# Substitution by substitution: a nanobody against a YlbF family regulator

The target, a YlbF family regulator from an unclassified Spirochaetota bacterium (possibly a single domain of it): MEKYEFIVEKARELARMIENNEITVRYRESVEKMKHDAVAQRLLAELVRIGGELNNISGTDAEMTTGKAELEMLKNEFDNNIIVKDHILAQKEYLDMIKMVQERIKNPEM

The starting nanobody: QVQLQESGGGLVQAGGSLRLSCAASGRTFSIYTMGWFRKAPGKEREFVAAILLNFDFTYYADSVKGRFAFSRDNAKNTVYLQMNSLKPEDTAVYYCVALSDFKFLTGKPEEYDYWGQGTQVTVSS

Computed backbone of the complex, before any changes:
Amino acid sequence: MEKYEFIVEKARELARMIENNEITVRYRESVEKMKHDAVAQRLLAELVRIGGELNNISGTDAEMTTGKAELEMLKNEFDNNIIVKDHILAQKEYLDMIKMVQERIKNPEM
Amino acid sequence: QVQLQESGGGLVQAGGSLRLSCAASGRTFSIYTMGWFRKAPGKEREFVAAILLNFDFTYYADSVKGRFAFSRDNAKNTVYLQMNSLKPEDTAVYYCVALSDFKFLTGKPEEYDYWGQGTQVTVSS
């Protein structure tokens, strides 16, 4: 009983360190900003809708050309949104940290 | 690295309901988006719905909007697609999909990294 209780306690300690890390905090703040940014939410909804409709090959040539132009404009607006840009960066840093932790657990002698 | 398993398909009469399930296993911590595509015989794969897991933002194709709804169980790494007011045109093999990289969604099937095996949904007249 006591053997794995110590291992579990170390796992909790690691979880606290991850949760309190500046990378995690920044990532969580970026998620909250995305949730409350109406422009980012509309851009995501339109990108998925228009992109999904373009995947349907039954449209006319004119409709396809207009849809592609709209999609390119939305992609540019989405990529240049500061809330979106901050989130992309914060998520990448967070996922890189988590991946490194997982790799060390799998290969502790690295 | 990620395996997706669908369930909940079957035969139902028009106007009926089904709930599809998709359980994710493996390296699921990096999954950013989960979603559904469908393929009817003789047709291209069609985008149905997606959820951005971190935000609970859900998106639906116009053909299913108002009739289909996402939900999820974070404890089980499982998403659900509630399908109501089913029509014969909804008949297809439904595929669960997932995407691990954050990038803008375009609804194209080639952009999704992981695909389930599919579950048949048949809606009779």

The site was largely helical, with hydrophobic target residues such as M34, L44, V48, F78 and I88 among polar ones such as Y27, Q41 and H87. The starting nanobody met it with all three CDR loops and some framework. Both chains are numbered sequentially, so nanobody positions follow no antibody scheme.

Every structure and binding effect here was computed; none was measured. Each mutant was built on the running best and compared with it.

## 1. F55Q + Y59L

In CDR2, F55 lay against target V31, M34, K35 and H87, and Y59 against target L44, A45 and V48. Upon F55Q + Y59L, the complex was predicted to form far less readily. No reliable pose emerged. Losing both aromatic rings probably removed too much hydrophobic surface.

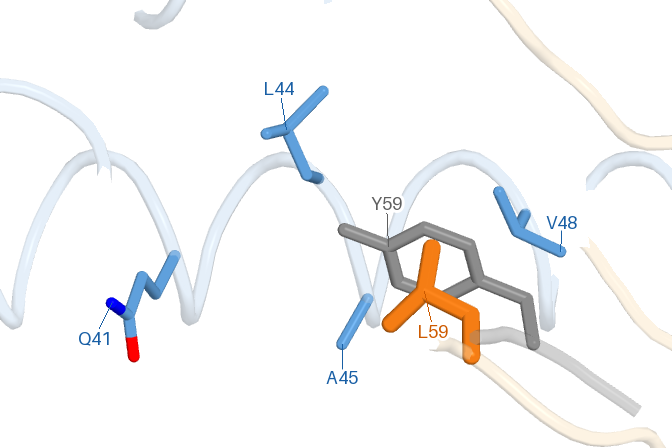
Y59L beside target Q41, L44, A45 and V48, with the old side chain gray, the new one orange and target residues blue. Dashes in these pictures mark polar contacts in a single prediction; the text counts only contacts that most of the models share.

## 2. F29S + Y59F

F29, in CDR1, rested on target L95, I98 and Q102, while Y59 covered target L44, A45 and V48. With F29S + Y59F, the nanobody was modelled to bind about as before, and the starting design stayed. S29 made no lasting contact, and F59 kept the tyrosine's partners. Both the ring at 29 and the hydroxyl at 59 seemed dispensable.

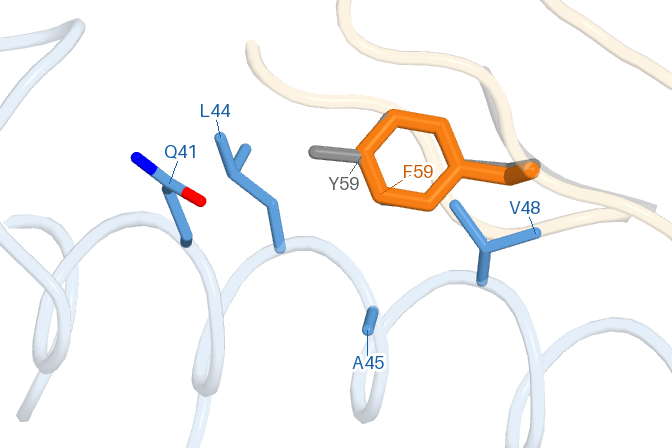
Y59F beside target Q41, L44, A45 and V48.

## 3. N54S + G107T

N54, in CDR2, hydrogen-bonded to target Y27; G107, in CDR3, only grazed target G52 and N55. Relative to the running best, N54S + G107T made the predicted interaction weaker. The pose was uncertain, but serine may have been too short to reach Y27.

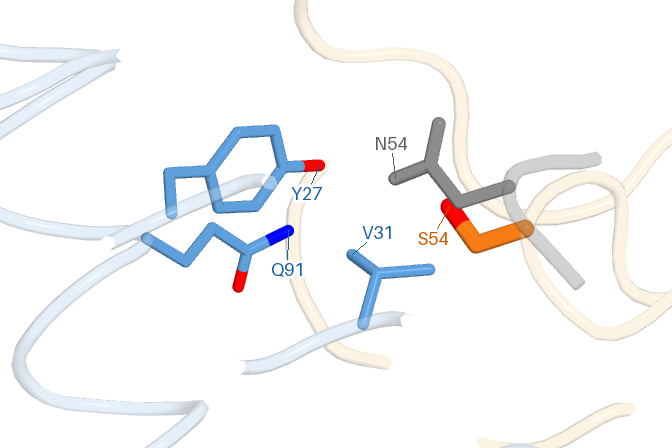
N54S near target Y27, V31 and Q91.

## 4. F57L + Y59R + L105A

F57, in CDR2, touched target Q41 and L44, next to Y59's patch, and L105, in CDR3, touched target V48. Given F57L + Y59R + L105A, the model expected diminished binding. It found no dependable pose. Stripping hydrophobic cover from L44 and V48 while adding a charge there was a plausible cause.

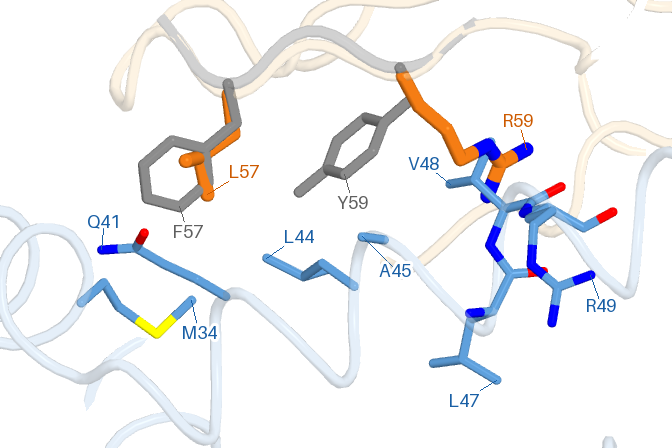
Y59R and F57L, overlaid on the earlier design's pose, around target Q41, L44, A45 and V48.

## 5. F55Y + F102Y + G107P

F55 lay by target V31, M34, K35 and H87, CDR3's F102 sat among target M34, F78, H87 and I88, and G107 skimmed the surface. The bottom line on F55Y + F102Y + G107P was much poorer predicted binding. With the pose unresolved, the cause stayed open: a hydroxyl at 102 may have suited its greasy surroundings badly, or proline may have constrained the loop.

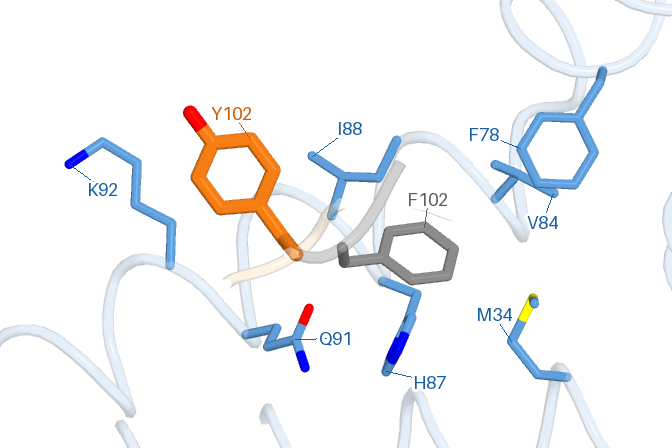
F102Y, overlaid on the earlier design's pose, near target M34, F78, H87 and I88.

## 6. F57W + T106V + G107Q

F57 contacted target Q41 and L44, T106 made a backbone-to-backbone hydrogen bond with target G52, and G107 offered little. Upon F57W + T106V + G107Q, the modelled complex formed more readily, and this mutant became the running best.

W57 extended to target M34, and V106 settled on target V48. Q107 lay against target V48 and G52, hydrogen-bonding to the V48 backbone. Elsewhere, F102 left target H87, and a like-charge approach between framework D62 and target E53 disappeared. Broader packing probably helped, though no substitution could be credited alone.

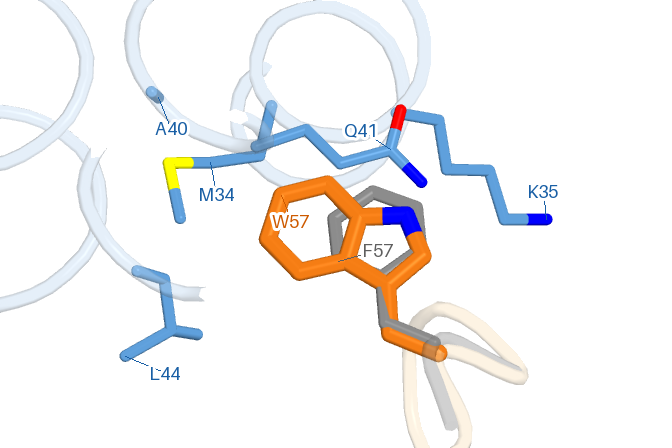
F57W beside target M34, A40, Q41 and L44.

## 7. N54I + W57F + Q107L

N54 bonded to target Y27 and touched V31, W57 spanned target M34, Q41 and L44, and Q107 bonded to the target backbone. Carrying N54I + W57F + Q107L, the nanobody was predicted to bind far less readily. No trustworthy pose remained. Isoleucine and leucine side chains cannot hydrogen-bond, which, along with the smaller ring, may explain the loss.

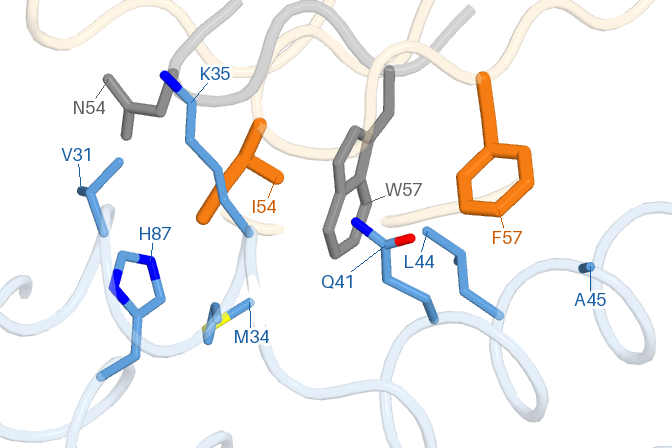
W57F and N54I near target V31, M34, Q41 and L44.

## 8. N54D + K108Y

N54 still engaged target Y27 and V31, whereas K108, in CDR3, just brushed target N55. Relative to the running best, N54D + K108Y made the computed interaction stronger, and both were carried forward. D54 preserved asparagine's shape and contacts, while Y108 lay against target G51 and N55. Either the added ring surface or a charged acceptor for Y27 could have been responsible.

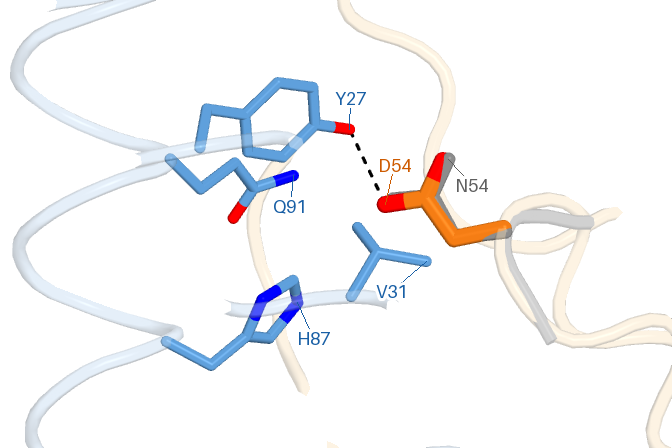
N54D near target Y27, V31, H87 and Q91.

## 9. Y32E + Y108M

Y32, in CDR1, hydrogen-bonded to target H87 and touched Q91; Y108 covered target G51 and N55. Given Y32E + Y108M, the model expected essentially unaltered binding, so neither was kept. E32 bonded to target Q91, M108 retained G51, and Q107 gained a backbone hydrogen bond with target N55. New polar contacts may have offset the lost rings.

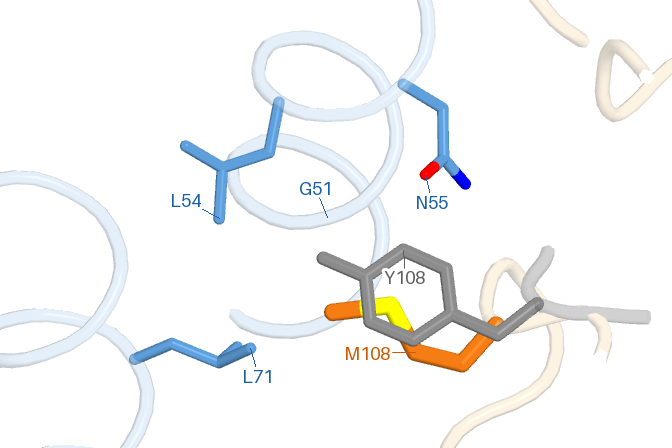
Y108M beside target G51, L54, N55 and L71.

## 10. F29H + W57T + F102V

F29 rested on target L95, I98, K99 and Q102, W57 on target M34, Q41 and L44, and F102 on target F78 and I88. For F29H + W57T + F102V, the bottom line was poorer predicted binding. H29 kept I98 and hydrogen-bonded to Q102, but T57 lost steady contact and V102 reached only I88. Since serine had been tolerated at 29, shrinking 57 and 102 was the likelier cost.

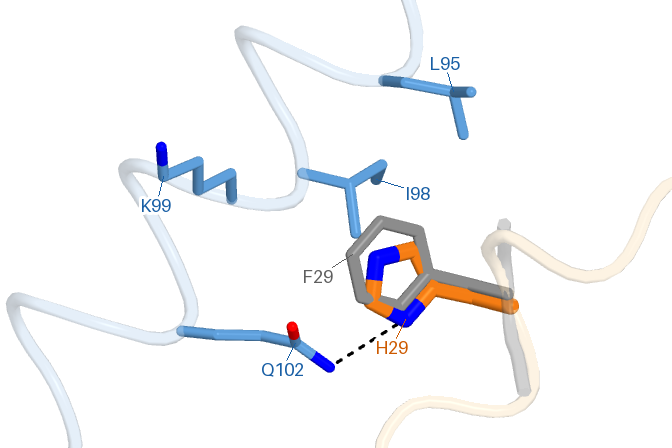
F29H beside target L95, I98, K99 and Q102.

## 11. D54S + F55I

D54 bonded to target Y27, and both it and F55 touched target V31; F55 also met target M34, K35 and H87. Upon D54S + F55I, the complex was expected to form much less readily. S54 bonded to H87 instead, and I55 kept only M34 and H87. W57 slid from target M34 and Q41 toward A45 and V48, suggesting that the smaller side chains let CDR2 slip.

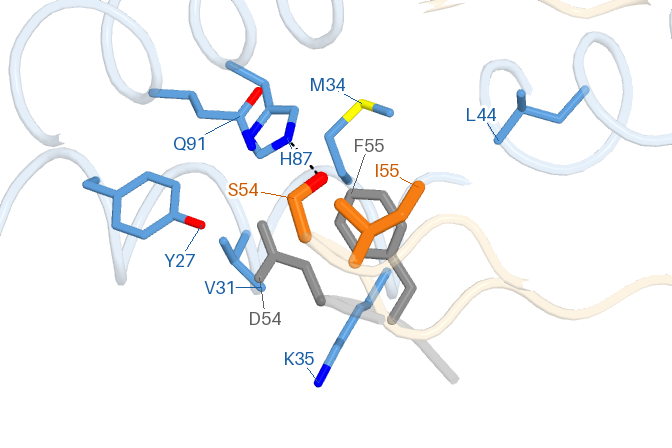
F55I and D54S near target Y27, V31, M34, K35 and H87.

## 12. Y32D + Y59H + L105I

Y32 engaged target H87 and Q91, Y59 covered target L44, A45 and V48, and L105 now scarcely reached target L47 and L71. With Y32D + Y59H + L105I, the nanobody was modelled to bind less readily. D32 bonded to target Q91, I105 met target K75, and H59 lost A45. Because an acid at 32 had been tolerated earlier, the smaller, more polar ring at 59 was a reasonable suspect.

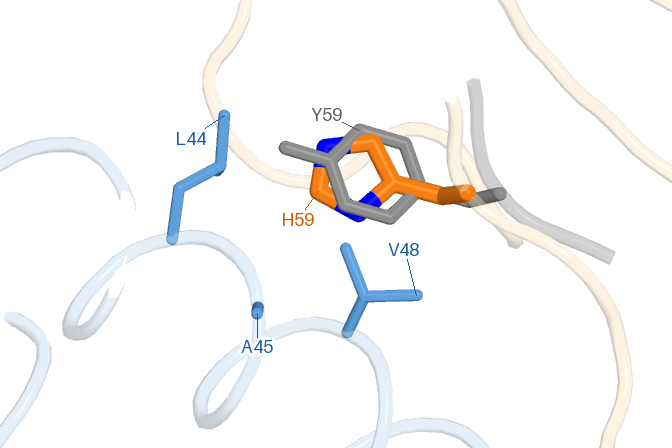
Y59H beside target L44, A45 and V48.

## 13. F29I + F55N + F102M

These phenylalanines lay on separate target patches: F29 around I98, F55 around M34, and F102 on F78 and I88. Relative to the running best, F29I + F55N + F102M made the predicted interaction far weaker. No pose could be assigned with confidence. As in mutants 1 and 11, a large drop accompanied losing the ring at 55, though the other substitutions may have contributed.

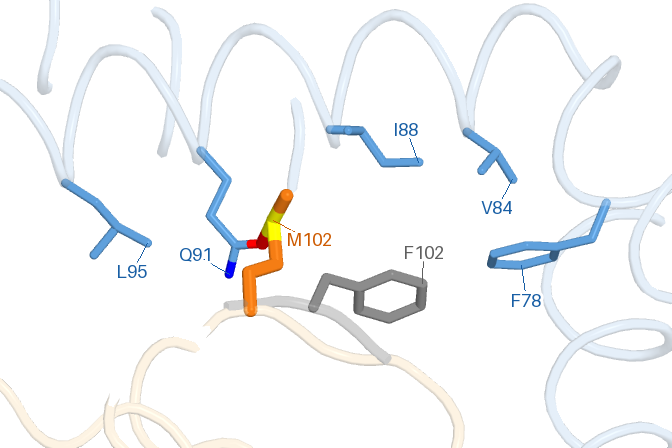
F102M near target F78, V84, I88, Q91 and L95.

## 14. L105Y

L105 made only glancing contact with target L47 and L71. Given L105Y, the model expected improved binding, and the substitution was retained. Y105 pressed against target L44 and L47 and hydrogen-bonded to target D79. Tyrosine apparently suited a hydrophobic space with an acidic rim.

The wider interface shifted too. F29 left target L95, I98 and Q102, while binder F47, W57 and D62 gained target V48, A40 and R49, respectively.

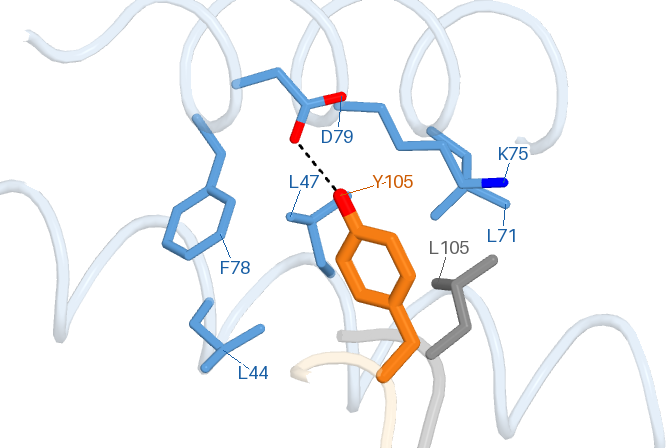
L105Y among target L44, L47, K75, F78 and D79.

## 15. Y32H + F55Y + S100T

Y32 now touched target L95, F55 remained on target V31, M34, K35 and H87, and S100, in CDR3, had no stable partner. The bottom line on Y32H + F55Y + S100T was improved predicted binding, making this the running best.

Neither H32 nor T100 held a contact. Y55 kept V31, M34 and H87 and added a hydrogen bond to H87, the most visible explanation, although it was not isolated. F102 gained target L95, and D54 lost its bond to target Y27. Mutant 5 had also contained F55Y, so its drop probably came from the accompanying substitutions or the earlier background.

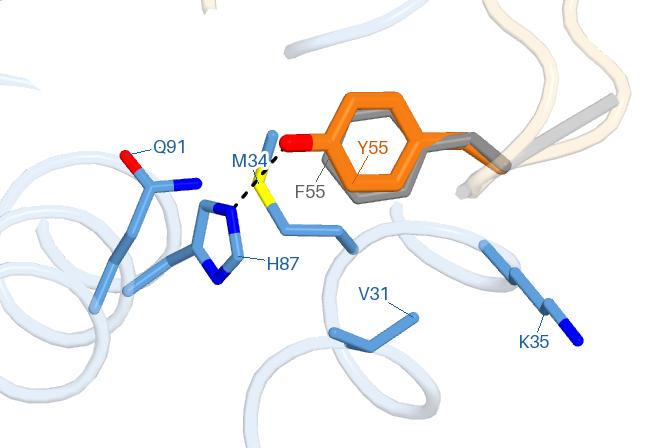
F55Y beside target V31, M34, K35, H87 and Q91.

## 16. L52Y + F102Y + Y105F

L52, in CDR2, grazed target L44, and F102 lay on target Q91 and L95. Y105 touched target L44 and K75 and bonded to D79. Upon L52Y + F102Y + Y105F, the computed complex formed far less readily. Y52 met L44, Y102 traded L95 for target K92, and F105 contacted target L44, L47 and K75 but could not bond to D79. That lost bond may have mattered, as may F102Y, which also featured in mutant 5.

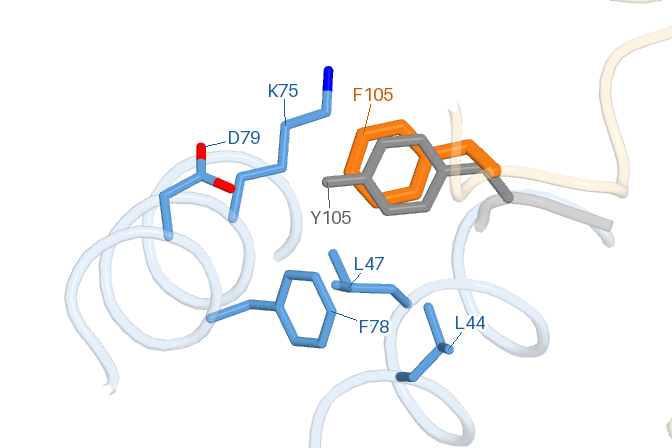
Y105F among target L44, L47, K75, F78 and D79.

## The final design

Mutant 15 was best overall, with a confidently modelled interface and far better predicted binding than the start. It carried Y32H + N54D + F55Y + F57W + S100T + L105Y + T106V + G107Q + K108Y.

Its sequence: QVQLQESGGGLVQAGGSLRLSCAASGRTFSIHTMGWFRKAPGKEREFVAAILLDYDWTYYADSVKGRFAFSRDNAKNTVYLQMNSLKPEDTAVYYCVALTDFKFYVQYPEEYDYWGQGTQVTVSS

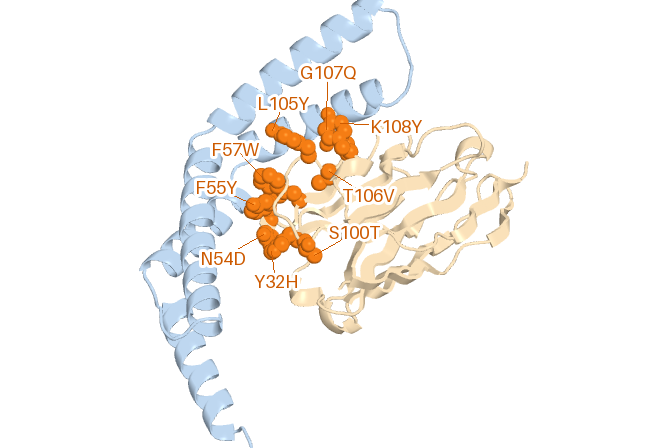
The whole final complex, with the target pale blue, the nanobody pale orange and side chains that differ from the start as orange spheres.

## What this target wants from a binder

The predictions favored aromatic cover over target M34, L44 and V48. In CDR2, that meant a ring at 55, with tyrosine able to bond to target H87, tryptophan at 57, and tyrosine or phenylalanine at 59.

In CDR3, they favored phenylalanine at 102 and tyrosine at 105, whose hydroxyl reached target D79; L105Y was the only substitution tested alone. The unchanged F104 finished against target M34, L44, F78 and I88. Valine at 106 and glutamine at 107 covered target V48, with glutamine also bonding to the target backbone, finally at L47. Positions 29, 32 and 108 looked more permissive.

The predictions argued against nonaromatic residues at 55, small ones at 57, and leucine, arginine or histidine at 59. They also disfavored replacing F102, or putting serine or isoleucine in place of asparagine or aspartate at 54. These warnings came from combined substitutions, so each remains an inference.